# Mutating a nanobody against ThiS

The target was the thiamine biosynthesis protein ThiS from Gammaproteobacteria.

Target sequence: MATVAQIYINGESQQLESNVTLAHLLNELGLAGKRLAVELNQEIVPRSTYAEVVLEADDRIEIVQAIGGG

Starting nanobody, numbered sequentially along the chain: QVQLVETGGGLVQAGGSLRLSCAASGNDIIVLTMGWYRQAPGKQRELVAAISRSGNAKYADSVQGRFTISRDNAKNAVYLQMNSLTPEDTAVYFCNALAFLLDADGEVDDYWGQGTQVTVSS

Co-folded model of the target and the binder:
Amino acid sequence: MATVAQIYINGESQQLESNVTLAHLLNELGLAGKRLAVELNQEIVPRSTYAEVVLEADDRIEIVQAIGGG
Amino acid sequence: QVQLVETGGGLVQAGGSLRLSCAASGNDIIVLTMGWYRQAPGKQRELVAAISRSGNAKYADSVQGRFTISRDNAKNAVYLQMNSLTPEDTAVYFCNALAFLLDADGEVDDYWGQGTQVTVSS
Repeated sequence: MATVAQIYINGESQQLESNVTLAHLLNELGLAGKRLAVELNQEIVPRSTYAEVVLEADDRIEIVQAIGGG
Repeated sequence: QVQLVETGGGLVQAGGSLRLSCAASGNDIIVLTMGWYRQAPGKQRELVAAISRSGNAKYADSVQGRFTISRDNAKNAVYLQMNSLTPEDTAVYFCNALAFLLDADGEVDDYWGQGTQVTVSS
């Protein structure tokens, strides 16, 4: 059953399959393995926990990719 | 490194208003959630208000409806408008920012200002 949940990424709503992890979301966005700062509902998400965080309806995610001058 | 510079504290009579300001500065930083915490003598530091980079705000129950948080992302600044102040609001107010240093190992850290005293006289 492909239930969708509405979440917010950087303030914009998105539809996502229910019960996906943050790691899955980042992969769908093409950001897997990238250097990121991520907050879920205003709390830091450590990179080591991305695969353990299950997203729920109305979650608010802030994602910023570090594109540095190196 | 990230530096937070707070302004706007002081002494005010009960029922009065103050506006706190804080700006985060540093080379090559990305600032995420910013907010204000407070600590009264003998009490634990508590969240007052926080606002995400996209503008979603959250408030402690004790200040809901009296305080308003806002931010200016171009300046990496956060503001706290405090209305209808009471002596129970007396505390040191600390600016907080979650920030990512582009030159560091890529983890987001908490950064704190040194605090500004707010004293509400009855």

Every structure and every effect on binding described here was computed, and none was measured.

## CDR3 and its neighboring loops

In the first step, the nanobody's CDR3 received two mutations, Leu98 to Arg and Ala104 to Gly, which together were predicted to strengthen binding. The starting design could not be placed reliably on ThiS, but this variant could. Arg98 formed salt bridges with the target's Glu39 and Glu43, hydrogen bonded to its Gln42 backbone and lay against its Ile44. The backbone of Gly104 hydrogen bonded to target Arg35. A long, positive side chain plausibly suited the acidic patch better than leucine, although this step did not separate the two mutations. The variant became the incumbent, the design on which further mutations were made.

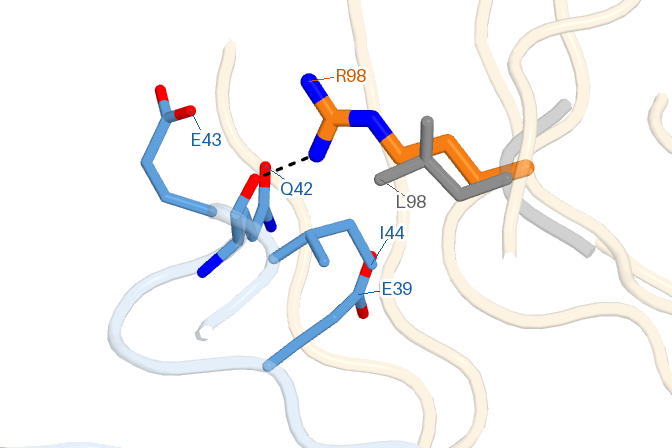
Leu98 to Arg, with the old side chain in gray, the new one in orange and target Glu39, Gln42, Glu43 and Ile44 in blue. Only one of the repeated predictions is pictured each time, with dashes for its possible hydrogen bonds; a bond that most other predictions lack is treated as absent in the text.

Arg98 to Ile with Val108 to Arg, both in CDR3, was predicted to weaken binding greatly, and the pair was dropped. No dependable binding position emerged. Isoleucine could not supply the salt bridges of Arg98, and Val108 had offered a nonpolar surface to target Ile44. An arginine elsewhere in the loop apparently did not compensate.

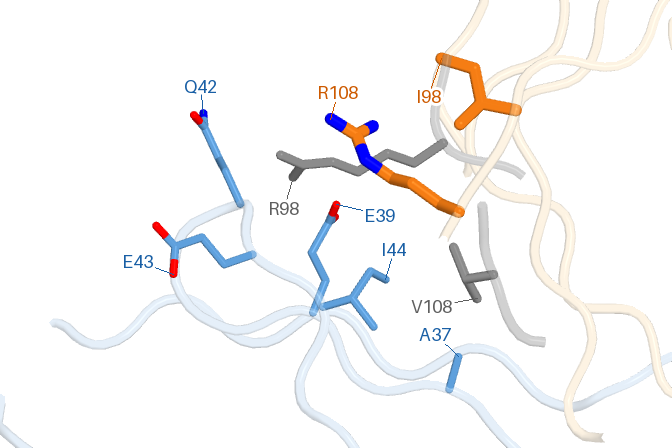
Arg98 to Ile and Val108 to Arg, with target Ala37, Glu39, Gln42, Glu43 and Ile44.

Next came Leu32 to Tyr in CDR1 and Gly106 to Ala in CDR3. Predicted binding was far weaker, and the incumbent stayed. Leu32 had rested against target Glu39 and Val64, whereas Gly106 had only grazed target Arg35. The variant had no reliable placement, perhaps because the tyrosine ring needed more room than leucine.

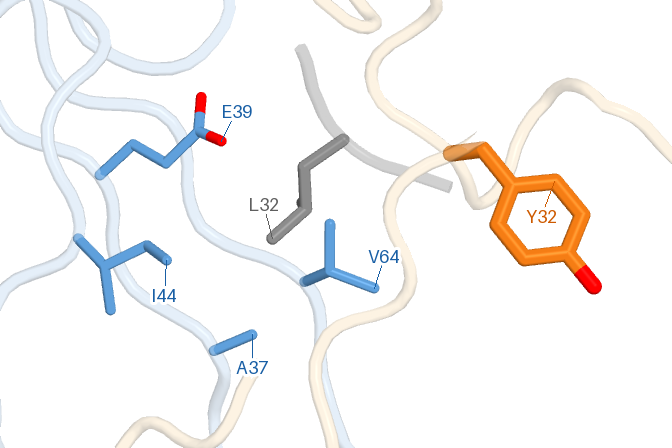
Leu32 to Tyr, with target Ala37, Glu39, Ile44 and Val64.

Gly106 to Gln, made alone, was predicted to leave binding about the same and was not kept. The glutamine brushed target Arg47 and Ala66 as well as Arg35, without engaging any of them firmly. This position seemed to lie at the rim, with space for a side chain but little for it to hold.

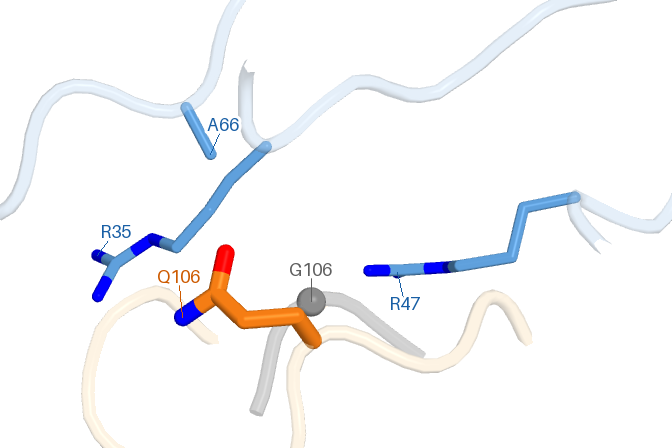
Gly106 to Gln, with target Arg35, Arg47 and Ala66.

The reversion Arg98 to Leu was predicted to weaken binding sharply. Without the salt bridges to target Glu39 and Glu43 or the hydrogen bond to the Gln42 backbone, the complex again became uncertain. Because Gly104 was still present, this step isolated the arginine: the glycine alone was not enough. Arg98 was retained.

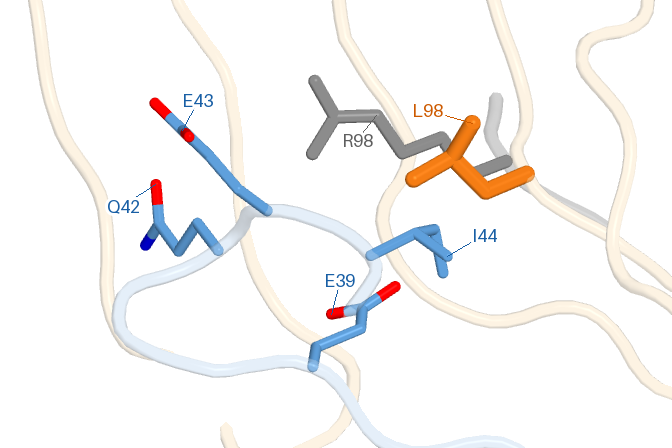
Arg98 to Leu, with target Glu39, Gln42, Glu43 and Ile44.

## Around target Arg60, Glu62 and Arg35

Combining Leu32 to Val in CDR1 with Ser52 to Lys in CDR2 weakened predicted binding severely, so neither was kept. Ser52 had sat against target Glu62 and hydrogen bonded to it, but the variant could not be positioned with confidence. Lysine may have been too long for that spot despite its complementary charge, or valine too short to preserve the contacts of Leu32.

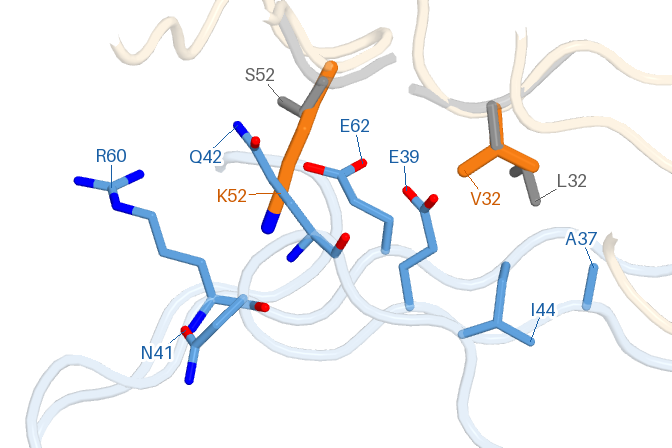
Leu32 to Val and Ser52 to Lys, overlaid on the incumbent's pose, with target residues including Glu39, Gln42 and Glu62.

Asn56 to Tyr in CDR2 was predicted to strengthen binding and gave a new incumbent. Both residues made a backbone hydrogen bond to target Gln42 and leaned on target Arg60, so no new partner explained the gain. One possibility was that the broad aromatic ring covered the arginine better than the small amide had.

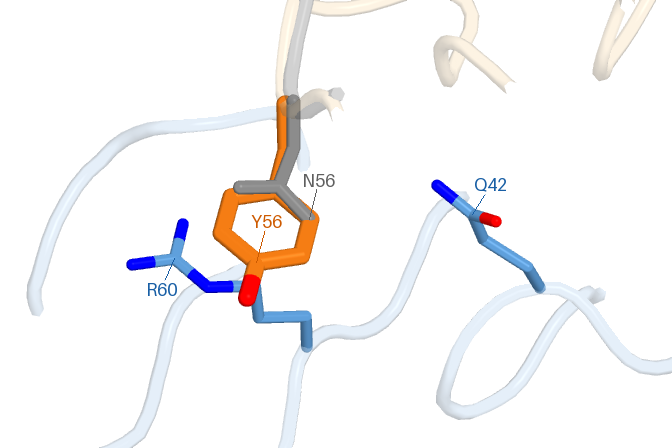
Asn56 to Tyr, with target Gln42 and Arg60.

The following step paired Phe100 to Leu with Asp105 to Gly in CDR3. Binding was predicted to strengthen, and both were carried forward. Leu100 kept the phenylalanine's contact with target Ala66 but lost the one with Ala37. Asp105 had only skimmed target Arg35, whereas Gly105 made a backbone hydrogen bond to it, replacing those from the nanobody's Leu102 and Gly104. Glycine's flexibility may have let the loop settle more comfortably, though the credit belonged to the pair.

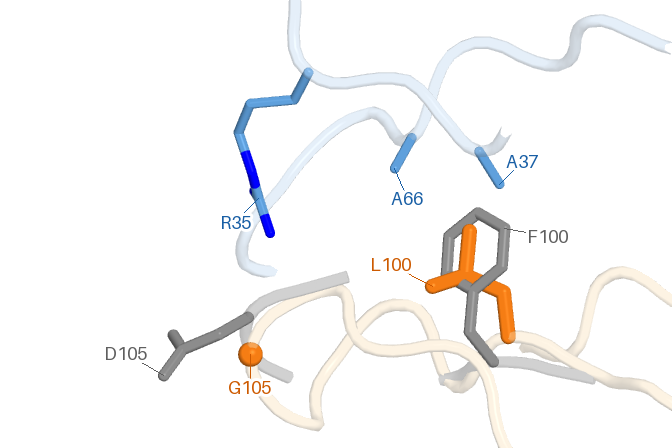
Phe100 to Leu and Asp105 to Gly, with target Arg35, Ala37 and Ala66.

## The target surface from Glu39 to Val64

Thr33 to Ala in CDR1, together with Asp103 to Ser in CDR3, was predicted to weaken binding and was set aside. Ala33 kept the backbone hydrogen bond to target Glu39 but lost the threonine's side-chain bond to that residue and its contact with target Gln42. Ser103 gave up only a faint touch on target Gly69. The nanobody's Ile30 and Leu32 gained contacts, while Leu100 and Gly105 lost theirs. The missing threonine hydroxyl was a plausible cause, though it was not isolated.

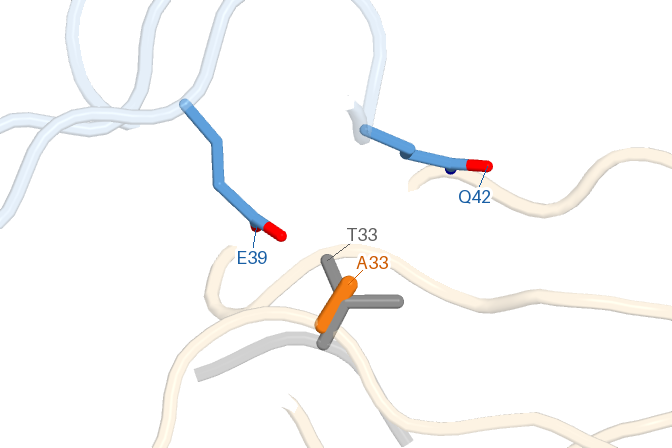
Thr33 to Ala, with target Glu39 and Gln42.

With Tyr56 to Thr in CDR2 and Val108 to Phe in CDR3, predicted binding weakened drastically, and the incumbent stood. No trustworthy complex remained to inspect. Threonine may have covered target Arg60 less well, and phenylalanine may have crowded target Ile44 where valine had fitted.

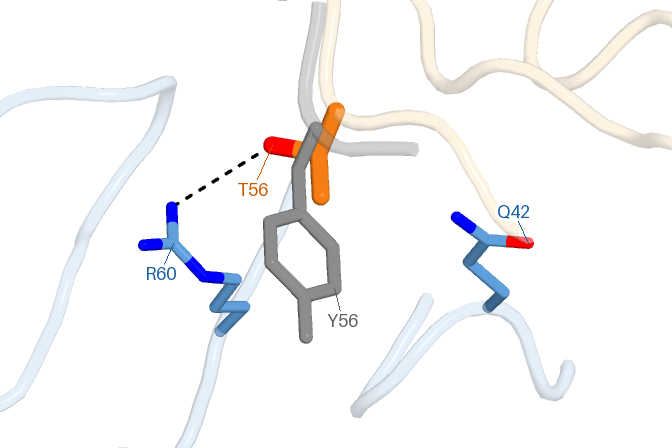
Tyr56 to Thr, with target Gln42 and Arg60.

Two CDR2 mutations, Ser54 to Met and Tyr56 to Ser, were predicted to weaken binding greatly and were discarded. The nanobody's placement became uncertain. Ser54 had nestled against target Asn10 and hydrogen bonded to target Glu62, a role for which a longer side chain with no hydroxyl seemed ill suited. The simultaneous loss of the ring beside target Arg60 may also have mattered.

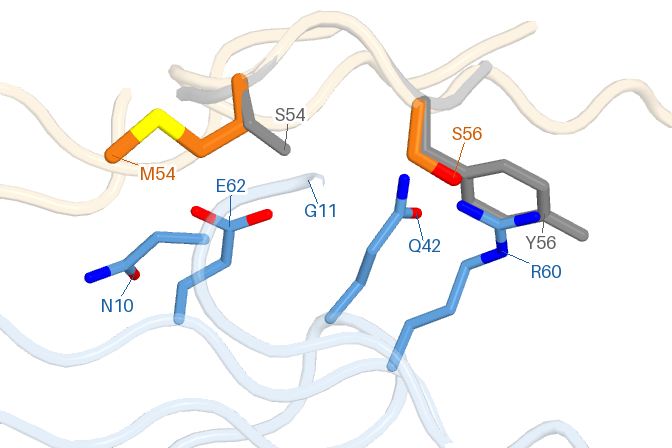
Ser54 to Met and Tyr56 to Ser, overlaid on the incumbent's pose, with target Asn10, Gly11, Gln42, Arg60 and Glu62.

Ile51 to Val and Arg53 to Glu, also in CDR2, gave much weaker predicted binding and were not adopted. Val51 lost a marginal contact with target Gln42. Arg53 had lightly touched target Glu62 and Val64; Glu53 pressed against Val64 but brought its negative charge close to Glu62. The nanobody shifted, gaining contacts through Ile30 and Leu32 and losing those of Leu100 and Gly105. Charge repulsion probably contributed.

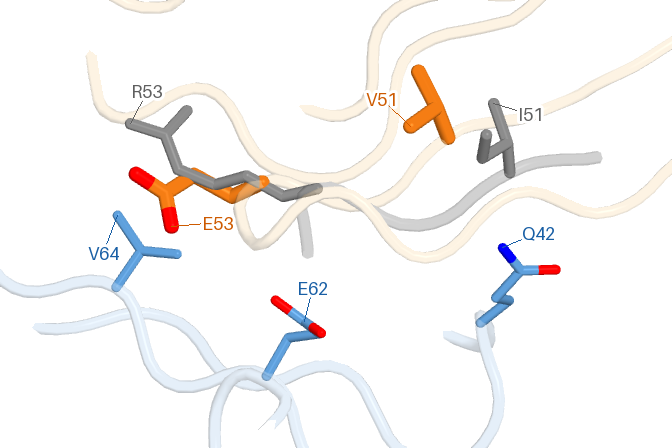
Arg53 to Glu and Ile51 to Val, with target Gln42, Glu62 and Val64.

On its own, Arg53 to Lys was predicted to weaken binding, so arginine stayed. Lysine preserved the charge and sat more firmly on target Val64, but no longer touched target Glu62. These small differences did not clearly explain the loss, which suggested that positive charge was not all that mattered here.

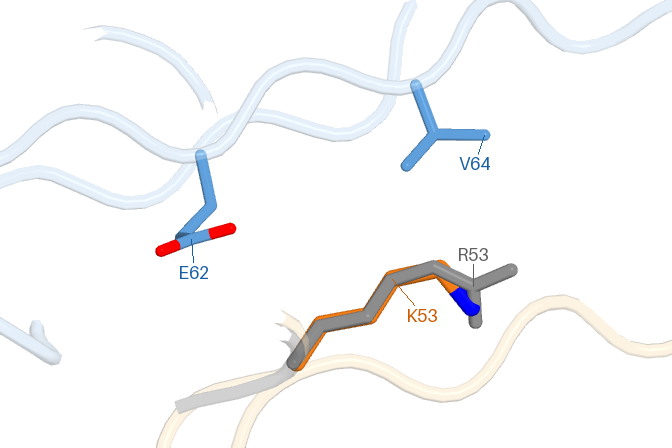
Arg53 to Lys, with target Glu62 and Val64.

The single CDR1 mutation Leu32 to Phe weakened predicted binding steeply and was rejected. Like the earlier variants carrying tyrosine or valine here, this one had no reliable binding position, and this time no second mutation shared the blame. The site against target Glu39 and Val64 appeared to favor the size and shape of leucine.

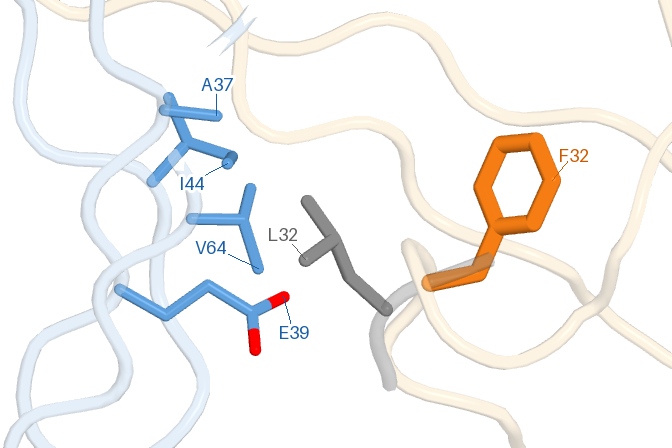
Leu32 to Phe, overlaid on the incumbent's pose, with target Ala37, Glu39, Ile44 and Val64.

## CDR2 and CDR3, in and beside the contact surface

Ala99 to Leu in CDR3 was predicted to strengthen binding and joined the incumbent. Neither residue made a lasting contact with ThiS, but the neighboring Leu100 now reached target Ala37. The effect was probably indirect, with the larger side chain supporting a more favorable loop shape.

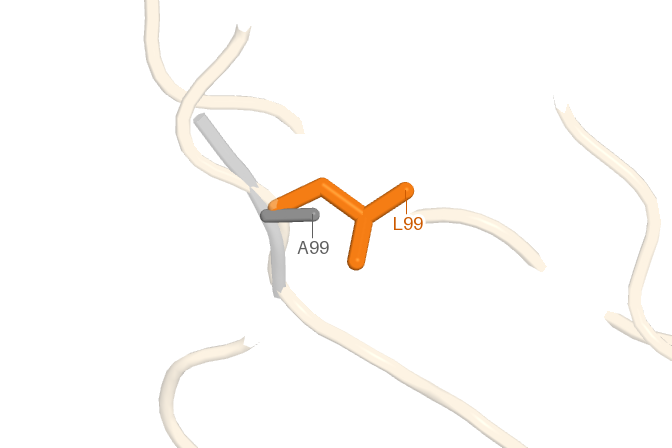
Ala99 to Leu, with no target residue near enough to be drawn.

Another step combined Tyr56 to Asn and Gly105 to Asp, restoring two starting residues. Binding was predicted to weaken greatly, and the incumbent was unchanged. Asn56 kept the same partners, target Gln42 and Arg60. Asp105 lost the backbone hydrogen bond to target Arg35 and merely grazed target Arg47, while Leu100 left target Ala66. New contacts from the nanobody's Ile30, Leu32 and Arg53 did not compensate. The result agreed with the earlier gains at these positions without apportioning the loss.

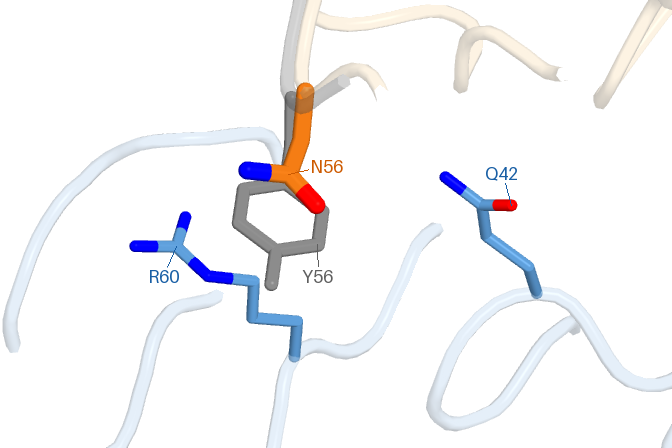
Tyr56 to Asn, with target Gln42 and Arg60.

For Ile51 to Pro in CDR2, the prediction was far weaker binding, and isoleucine was kept. Ile51 had hardly touched target Gln42, yet the variant had no dependable placement. Proline restricts the backbone and removes an amide hydrogen, so it may have distorted the segment that presented Ser52 and Ser54 to the target.

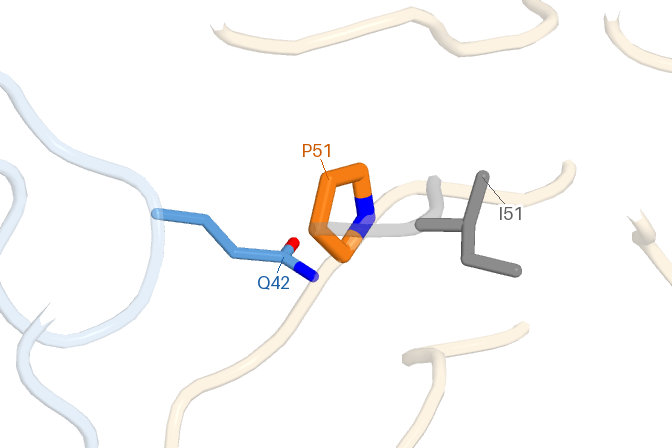
Ile51 to Pro, overlaid on the incumbent's pose, with target Gln42.

Tyr56 to Phe with Gly106 to Ser was predicted to weaken binding sharply, leaving the incumbent in place. The contacts offered no explanation: Phe56 retained the backbone bond to target Gln42 and the contact with target Arg60, and Ser106 still just brushed target Arg35. Since glutamine had been tolerated at position 106, the tyrosine hydroxyl may have mattered, but an effect of serine could not be excluded.

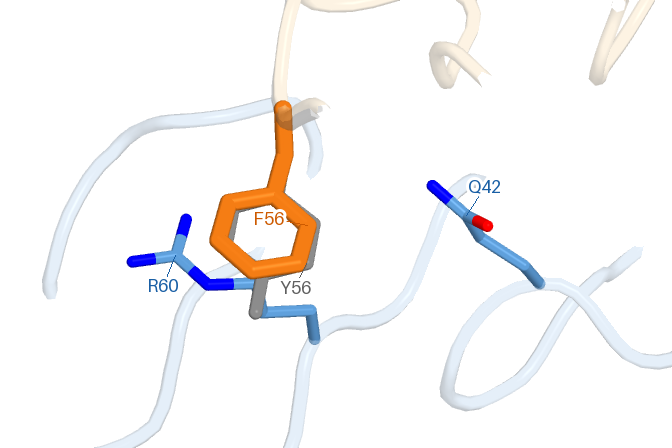
Tyr56 to Phe, with target Gln42 and Arg60.

## The whole interface

The best design overall carried Asn56 to Tyr, Leu98 to Arg, Ala99 to Leu, Phe100 to Leu, Ala104 to Gly and Asp105 to Gly. It was predicted to bind far more strongly than the starting nanobody, with a confidently modelled interface.

Final sequence: QVQLVETGGGLVQAGGSLRLSCAASGNDIIVLTMGWYRQAPGKQRELVAAISRSGYAKYADSVQGRFTISRDNAKNAVYLQMNSLTPEDTAVYFCNARLLLLDGGGEVDDYWGQGTQVTVSS

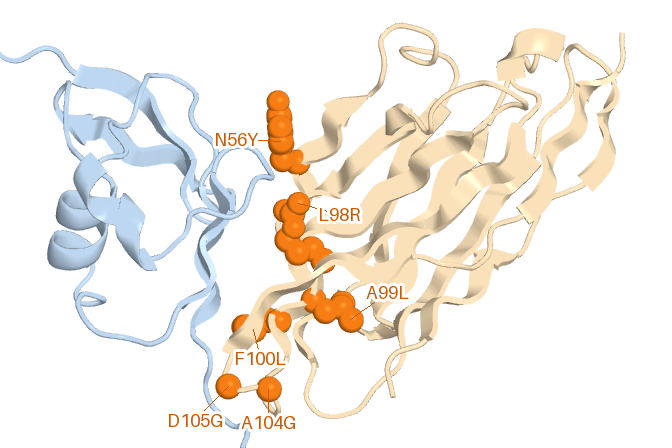
The final complex, with ThiS in pale blue, the nanobody in pale orange and the side chains that differ from the start as orange spheres.

The predictions favored a binder that met the acidic residues of ThiS with well-placed polar groups. The clearest requirement was arginine at position 98, which in the final model formed a salt bridge with the target's Glu39, hydrogen bonded to its Gln42 backbone and lay against its Ile44. Small hydroxyl side chains added hydrogen bonds: Thr33 to target Glu39, Ser52 to target Gln42 and Ser54 to target Glu62. Tyrosine was preferred at position 56, against target Arg60, and the nearby Lys58 bonded to the backbone of target Asn41.

Around these, the favored design used aliphatic side chains, with Ile30 and Leu32 on target Val64, Leu100 on target Ala37 and Ala66, Leu102 on target Ala66, and Val108 on target Ile44. Leucine was preferred at position 99 despite making no steady contact, and glycine at 105 offered its backbone to target Arg35.

Single mutations argued against leucine at binder position 98, phenylalanine at 32, proline at 51 and lysine at 53. Less directly, paired mutations argued against a negative charge near target Glu62, bulky replacements for Ser52, Ser54 or Val108, and removal of the hydroxyl from Thr33 or Tyr56.